# Reading a minibinder's interface, mutant by mutant

The target is a DUF1203 domain-containing protein from Actinomycetes, possibly a single domain of it, and the binder is a 68-residue minibinder.

Target sequence: MTFQIHAIPTADLTLIRATATEQITAEGGEPARCCLRDAVAGDDLLLANYEPPLPEGTPYRETGAVFVHAEPCAGPESTDRYPSDWHRRPQVLRAYDARGWIHPATTVHDGTDPESAIVKQLAEPGVAWIHSRNVAYGCYMFTITAAGGR

Starting design: QPYMTPEEAIEALQRLPKYAKDMKTAKRAIKMLTDFVEEDYPGYMADGDYRRRFDRAKEEIREAVRRQ

Backbone model:
Amino acid sequence: MTFQIHAIPTADLTLIRATATEQITAEGGEPARCCLRDAVAGDDLLLANYEPPLPEGTPYRETGAVFVHAEPCAGPESTDRYPSDWHRRPQVLRAYDARGWIHPATTVHDGTDPESAIVKQLAEPGVAWIHSRNVAYGCYMFTITAAGGR
Amino acid sequence: QPYMTPEEAIEALQRLPKYAKDMKTAKRAIKMLTDFVEEDYPGYMADGDYRRRFDRAKEEIREAVRRQ
Repeated sequence: MTFQIHAIPTADLTLIRATATEQITAEGGEPARCCLRDAVAGDDLLLANYEPPLPEGTPYRETGAVFVHAEPCAGPESTDRYPSDWHRRPQVLRAYDARGWIHPATTVHDGTDPESAIVKQLAEPGVAWIHSRNVAYGCYMFTITAAGGR
Repeated sequence: QPYMTPEEAIEALQRLPKYAKDMKTAKRAIKMLTDFVEEDYPGYMADGDYRRRFDRAKEEIREAVRRQ
């Protein structure tokens, strides 16, 4: 089983860039969700609310802060490999079923082998997609689906 | 720069009220989405059916923001 990694879609980035009010000059290391990379010192960033998509009606929708580059950027390096800047970062892999309810396969990895953790979790029956979230602050980082998944 | 389809642009218009607090920012977002489609997909904006759907989505958003 293979997987796909999804940054915030270009359509939503366009909305964020048009509407966000909090602009920050990066100190370096802020995790940018437009490209799945750490920002470089001096980058212009927006700090904006984002609600990752889940099916209508689920009680588990969440809106929270994300950094994105203020100007359009190159986007992620790849869609089928874990973001290279983020391997050392522990993450919650919050699994969802097709209804958008939290699936019991939800787990934490310590950042040493995130791709194996992802593949194992996607193999669990009823897991439809995954949100990767920071452990301490809980902020949304990116979405993971099975290859060819929605 | 990553890609957006013409259908995704209409869908983004529909989500715009989640982001925009006022008409100024809604108009800015509408302009940015319109410019993207006009620049990268000019045939779609020349298509009367797509153009009517796009224009309807714009007006629905303006009305939704006014009611807030």

The binder sits against a short target helix running from Thr10 to Thr19. From its first helix, Ala12, Leu16 and Tyr19 gather around target Leu15, while Arg15 and Lys18 form salt bridges with target Asp12 and Glu51, respectively. Its second helix covers target Thr14, Ala18 and Thr19, and its N-terminal loop reaches target Thr10 and the loop around Pro72.

All structures and binding changes here come from computer prediction, not from laboratory measurement. Each mutant is built on the running best, initially the starting design, and compared with it.

## 1. Y3F/T25I

Binder Tyr3 makes a backbone hydrogen bond to target Thr10, and binder Thr25 rests against target Thr19. Consider Y3F/T25I: relative to the running best, predicted affinity is lowered. The mutant cannot be placed reliably on the target. Each mutation removes a hydroxyl group, but their effects cannot be separated.

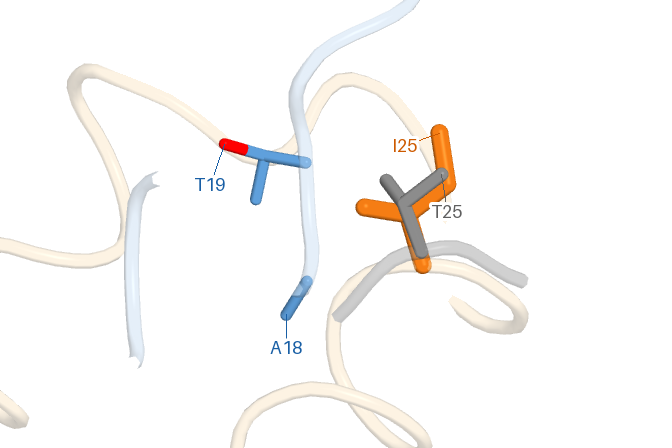
T25I beside target Ala18 and Thr19, with the old side chain in gray, the new one in orange and target residues in blue. Throughout, dashed lines are the polar contacts of just the one model drawn; only those that persist from model to model count as bonds in the text.

## 2. M4L/A20V

Binder Met4 lies against target Thr10 and Ala11, while binder Ala20, in a loop, grazes target Thr19. Carrying M4L/A20V, the binder is greatly impaired in predicted binding. No dependable pose emerges. Both mutations introduce branched side chains, which may fit poorly where a flexible or small one stood.

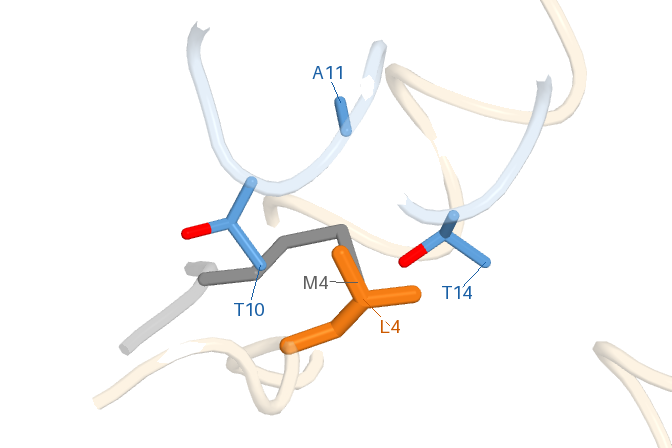
M4L with target Thr10, Ala11 and Thr14.

## 3. L33F

Leu33, in the binder's second helix, contacts target Thr14. The L33F change is predicted to be about neutral for binding and is not kept. The ring reaches target Leu15 as well as Thr14, but binder Tyr19 loses its hydrogen bond to target Asp12, and binder Lys18 ends up near the like charge of target Arg61. The gains and losses may cancel.

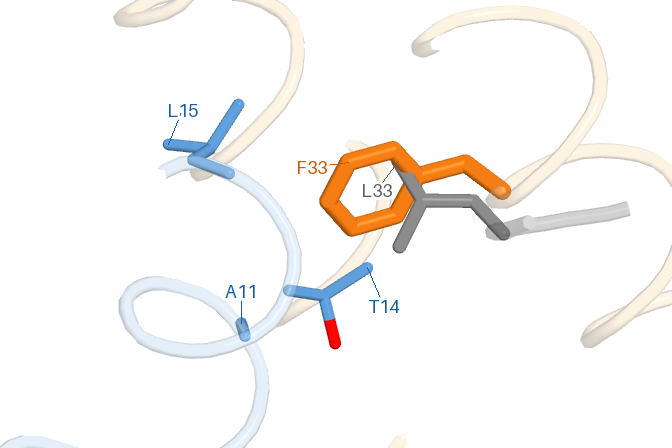
L33F with target Ala11, Thr14 and Leu15.

## 4. A29E

Binder Ala29 lightly brushes target Leu15, Ala18 and Thr19. Assessed with A29E, the binder falls far short of the running best in modelled binding. Its placement is uncertain, but a plausible explanation is that a long, charged side chain is costly to bury against this largely nonpolar patch.

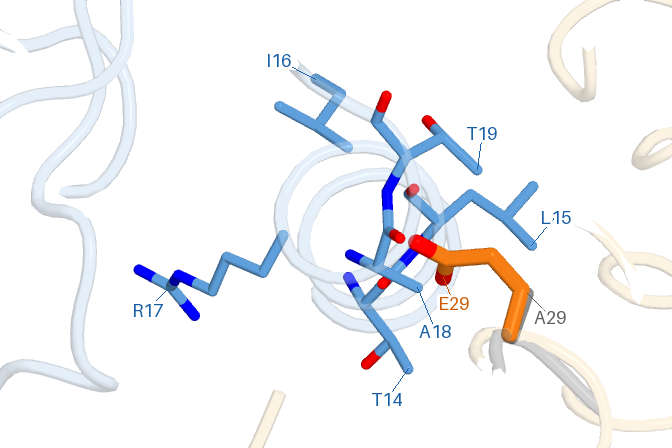
A29E laid onto the earlier design's pose, beside target residues Thr14 through Thr19.

## 5. Y3N/A20Q

Consider Y3N/A20Q, which alters two binder loop residues: Tyr3, with its backbone hydrogen bond to target Thr10, and Ala20, at the edge of target Thr19. Computed affinity is sharply lowered. With no trustworthy pose to inspect, the cost could lie in the lost ring, the larger residue at position 20, or both.

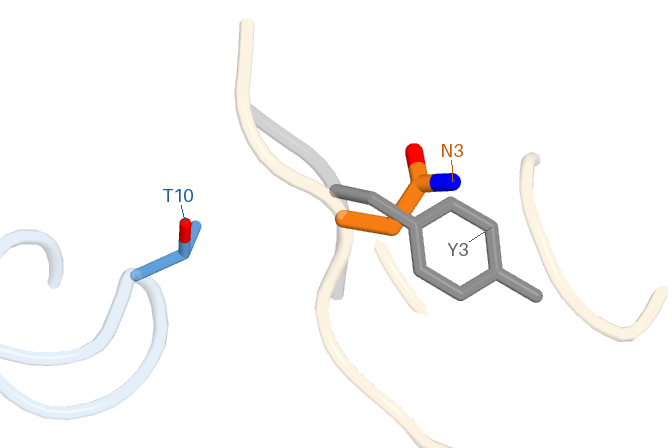
Y3N next to target Thr10.

## 6. R15K

Binder Arg15 forms a salt bridge with target Asp12. Carrying R15K, the binder is greatly improved in predicted binding, and this mutant becomes the running best.

Lys15 keeps the salt bridge and also nestles against Asp12. Elsewhere, binder Tyr3 meets target Pro72, binder Glu8 meets target Thr10, and binder Met4 trades target Ala11 for Thr14, while the second helix eases away from target Ala18. Lysine's slimmer charged end may let the binder settle more closely at the start of the target helix.

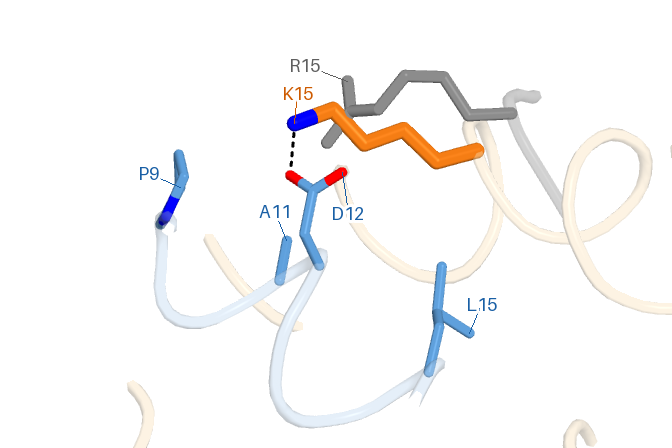
R15K among target Pro9, Ala11, Asp12 and Leu15.

## 7. T25N

Binder Thr25 leans on target Thr19. The T25N change is predicted to hurt binding badly. Asn25 still reaches Thr19, but the contacts just acquired by binder Tyr3, Met4 and Glu8 disappear. Asparagine lacks threonine's methyl group and has a different shape, which may alter how the whole binder is seated.

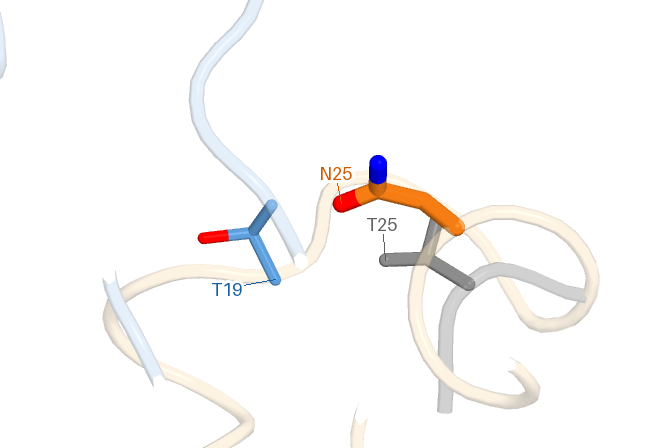
T25N next to target Thr19.

## 8. Y19M/R28K

Binder Tyr19 hydrogen-bonds to target Asp12 and lies against Asp12, Leu15 and Ile16, while binder Arg28 only skims target Ala18. With Y19M/R28K, the binder is predicted to underperform the running best by a wide margin. Lys28 now contacts Ala18, but Met19 retains only Leu15. Losing tyrosine's hydroxyl and broad ring is a likely cause, although the pair does not isolate it.

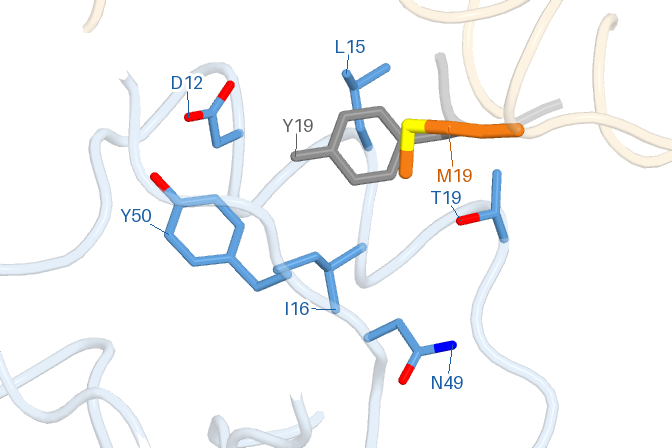
Y19M with nearby target residues, including Asp12, Leu15 and Ile16.

## 9. Y19R

Consider Y19R, which replaces the same binder tyrosine, spanning target Asp12, Leu15 and Ile16, on its own. Expected affinity drops steeply. The prediction settles on no reliable pose. Arginine could in principle pair with Asp12, but it is probably a poor substitute for an aromatic ring beside two hydrophobic side chains.

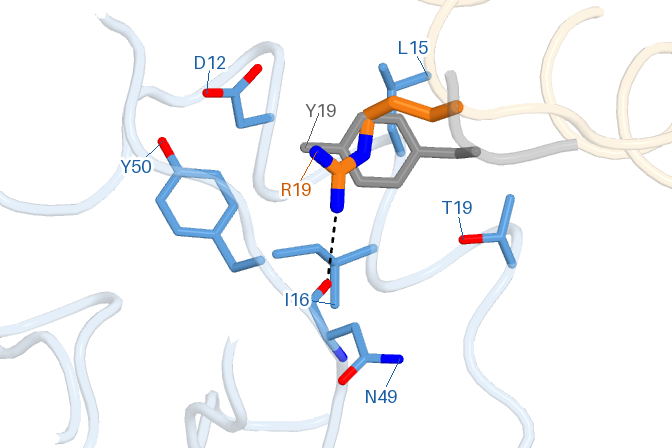
Y19R with target Asp12, Leu15, Ile16, Thr19, Asn49 and Tyr50.

## 10. K27E/I61A

Lys27, in the binder's second helix, and Ile61, in its fourth, make no consistent contact with the target. Carrying K27E/I61A, the binder is improved in modelled binding, so both mutations join R15K in the running best. Neither new residue engages the target, and the contacts do not explain the gain. Either mutation might act through the binder's own fold or charge distribution.

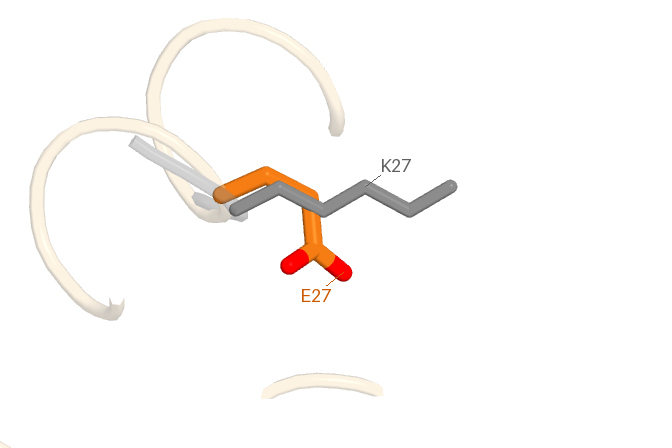
K27E, with no target residue close enough to be drawn.

## 11. E8N

Glu8, in the binder's first helix, rests on target Thr10. The E8N change hurts predicted binding. Asn8 only grazes target Thr10 and Ala11, and binder Tyr3 loses target Pro72. The shorter side chain probably lacks the necessary reach, and asparagine is also less favorable than glutamate in a helix.

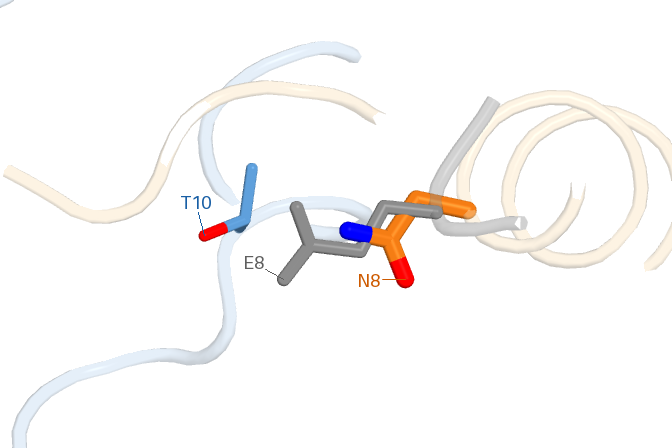
E8N next to target Thr10.

## 12. L16G

Binder Leu16 makes a hydrophobic contact with target Leu15. Assessed with L16G, the binder trails far behind the running best in computed binding. Gly16 scarcely reaches Leu15, and binder Tyr3, Met4 and Glu8 lose target Pro72, Thr14 and Thr10, respectively. Removing the side chain likely leaves a gap, and glycine may also loosen the helix.

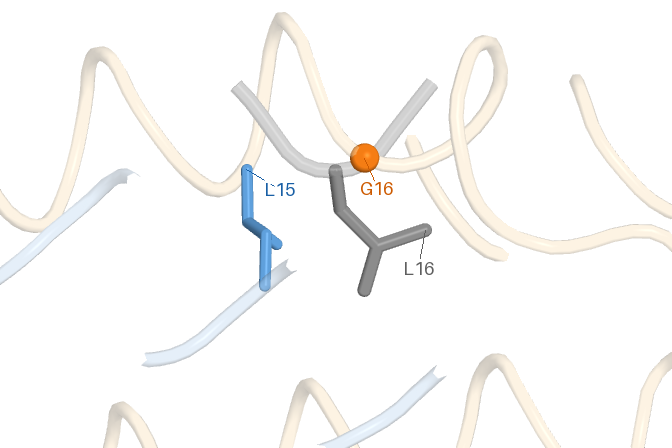
L16G opposite target Leu15.

## 13. M4Y

Binder Met4 spans target Thr10 and Thr14, one helical turn apart. Consider M4Y: predicted affinity is much lower than that of the running best. Tyr4 keeps Thr14 but loses Thr10, suggesting that a rigid ring cannot follow this surface as flexible methionine does.

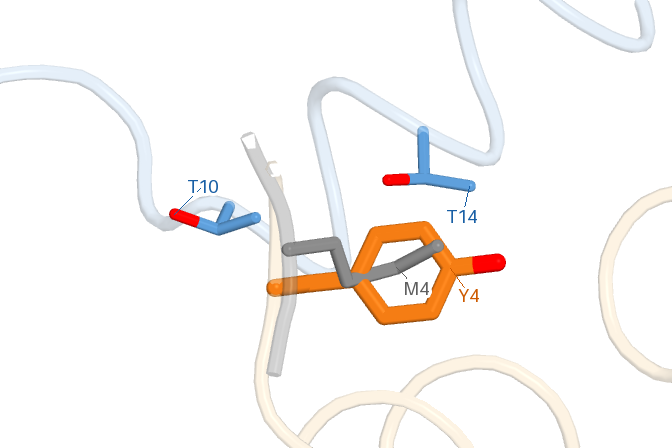
M4Y with target Thr10 and Thr14.

## 14. M4T

The M4T change puts a short, branched residue in place of the binder methionine that bridges target Thr10 and Thr14. It is predicted to hurt binding severely. Thr4 hardly reaches Thr10, and the binder shifts, bringing its Leu33 onto target Ala11 and Thr14 and its Phe36 onto target Thr10. Taken with M4Y, this suggests that the site needs both length and flexibility.

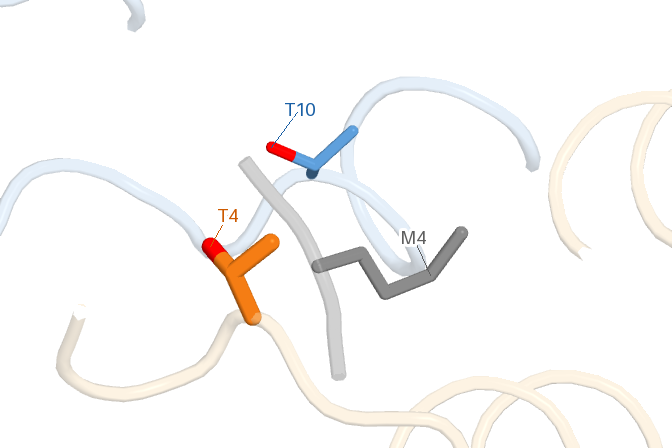
M4T near target Thr10, with the old binder laid onto the new pose.

## 15. Y3T/E11D

Binder Tyr3 lies against target Pro72, and binder Glu11 against target Ala11. Carrying Y3T/E11D, the binder is strongly impaired in expected binding. Thr3 makes a backbone hydrogen bond to target Thr10 in place of the proline contact, Asp11 has no lasting partner, and binder Lys15 fits less snugly against target Asp12. Both side chains may simply be too short, though neither can be blamed alone.

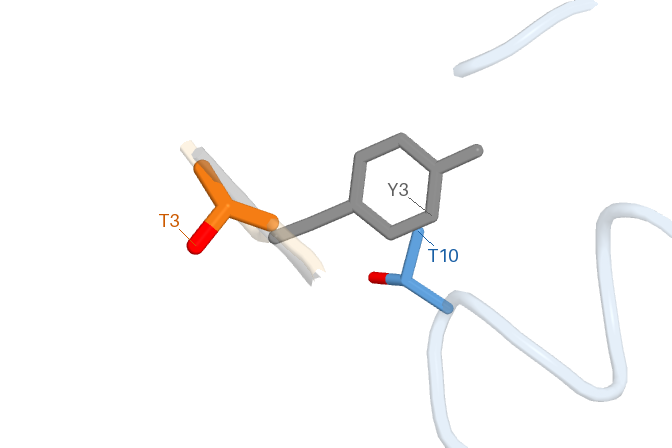
Y3T near target Thr10, with the old binder laid onto the new pose.

## 16. Y19I

Binder Tyr19 offers its hydroxyl to target Asp12 and its ring to Leu15 and Ile16. With Y19I, the binder greatly underperforms the running best in predicted binding. Ile19 touches target Leu15 and Thr19 but loses Asp12 and Ile16, and the pose moves. Alongside the methionine and arginine mutants, this suggests that neither hydrophobicity nor polarity alone replaces tyrosine.

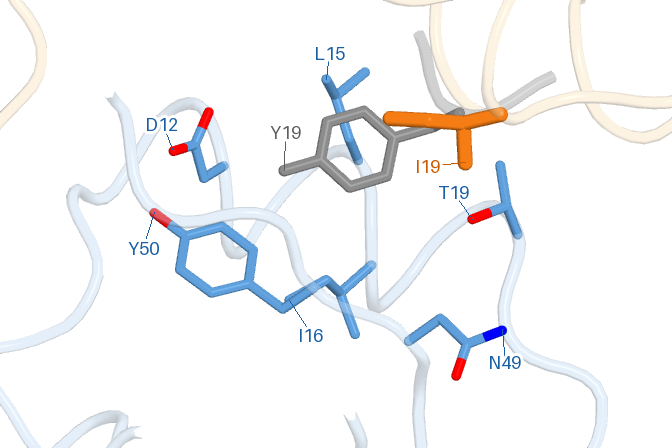
Y19I with nearby target residues, including Asp12, Leu15, Ile16 and Thr19.

## 17. A64R

Ala64, in the binder's fourth helix, has no regular partner on the target. Consider A64R: modelled affinity is neither appreciably raised nor lowered, and the running best stands. Arg64 likewise stays clear of the target, so its added size and charge probably have little to act on.

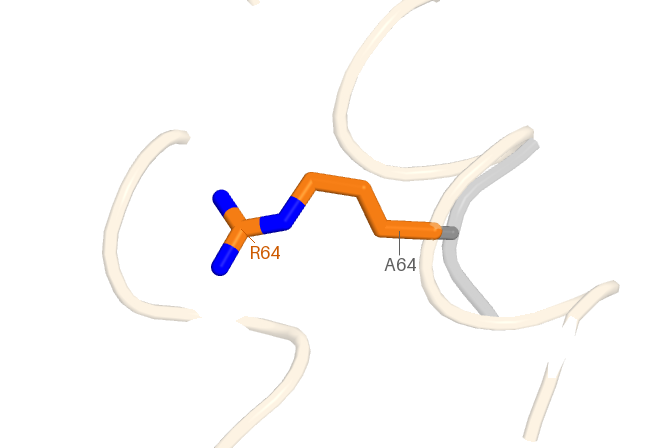
A64R, with no target residue near enough to be shown.

## 18. A29V

In the running best, binder Ala29 just brushes target Ala18. Carrying A29V, the binder is improved in predicted binding, and the mutation is kept. Val29 makes fuller contact with Ala18, although binder Thr25 no longer rests on target Thr19. A little nonpolar bulk seems to fill a space that charged glutamate did not suit.

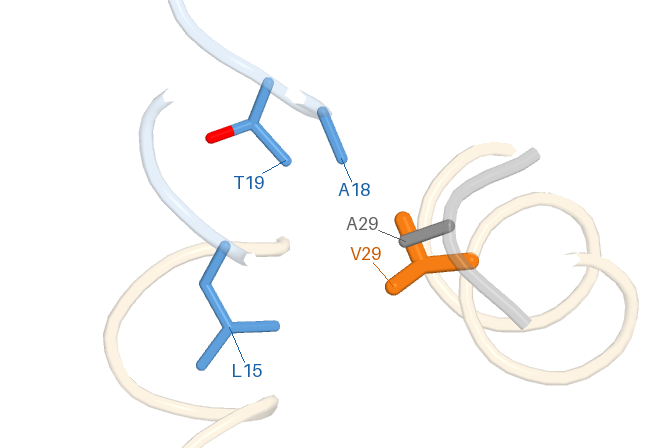
A29V facing target Leu15, Ala18 and Thr19.

## What this target wants from a binder

The best design overall carries R15K/K27E/A29V/I61A. It has a confidently modelled interface and is predicted to bind far better than the starting design.

Final sequence: QPYMTPEEAIEALQKLPKYAKDMKTAERVIKMLTDFVEEDYPGYMADGDYRRRFDRAKEEAREAVRRQ

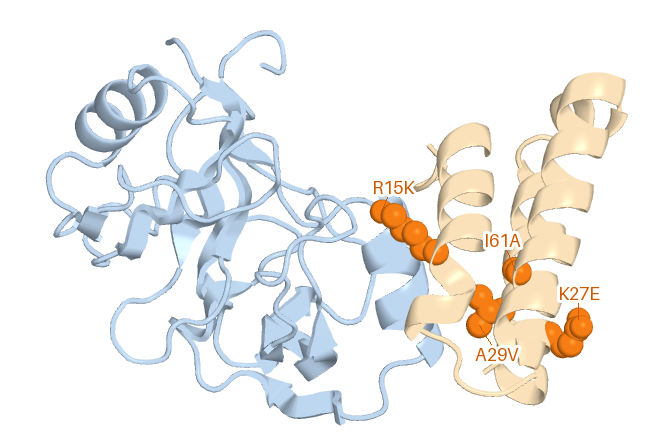
The final complex, with the target in pale blue, the binder in pale orange and side chains that differ from the start as orange spheres.

The predictions favor close nonpolar coverage of the target helix, with polar partners for target Asp12. Lysine is preferred over arginine for the salt bridge from binder position 15, and tyrosine at 19 supplies both a hydrogen bond to Asp12 and a ring against target Leu15 and Ile16. Binder Leu16 covers target Leu15, and a modest hydrophobe, valine, at position 29 meets target Ala18.

Near target Thr10, they favor reach: flexible methionine at binder position 4 and glutamate at 8. Binder Tyr3 and Glu11 also make contacts but were changed only in pairs, and the salt bridge from binder Lys18 to target Glu51 is untested. Away from the interface, K27E/I61A is favored as a pair.

The predictions argue against glutamate at binder position 29, glycine at 16, asparagine at 8 or 25, and every tested replacement of Met4 or Tyr19. Phenylalanine at 33 and arginine at 64 bring no clear predicted benefit.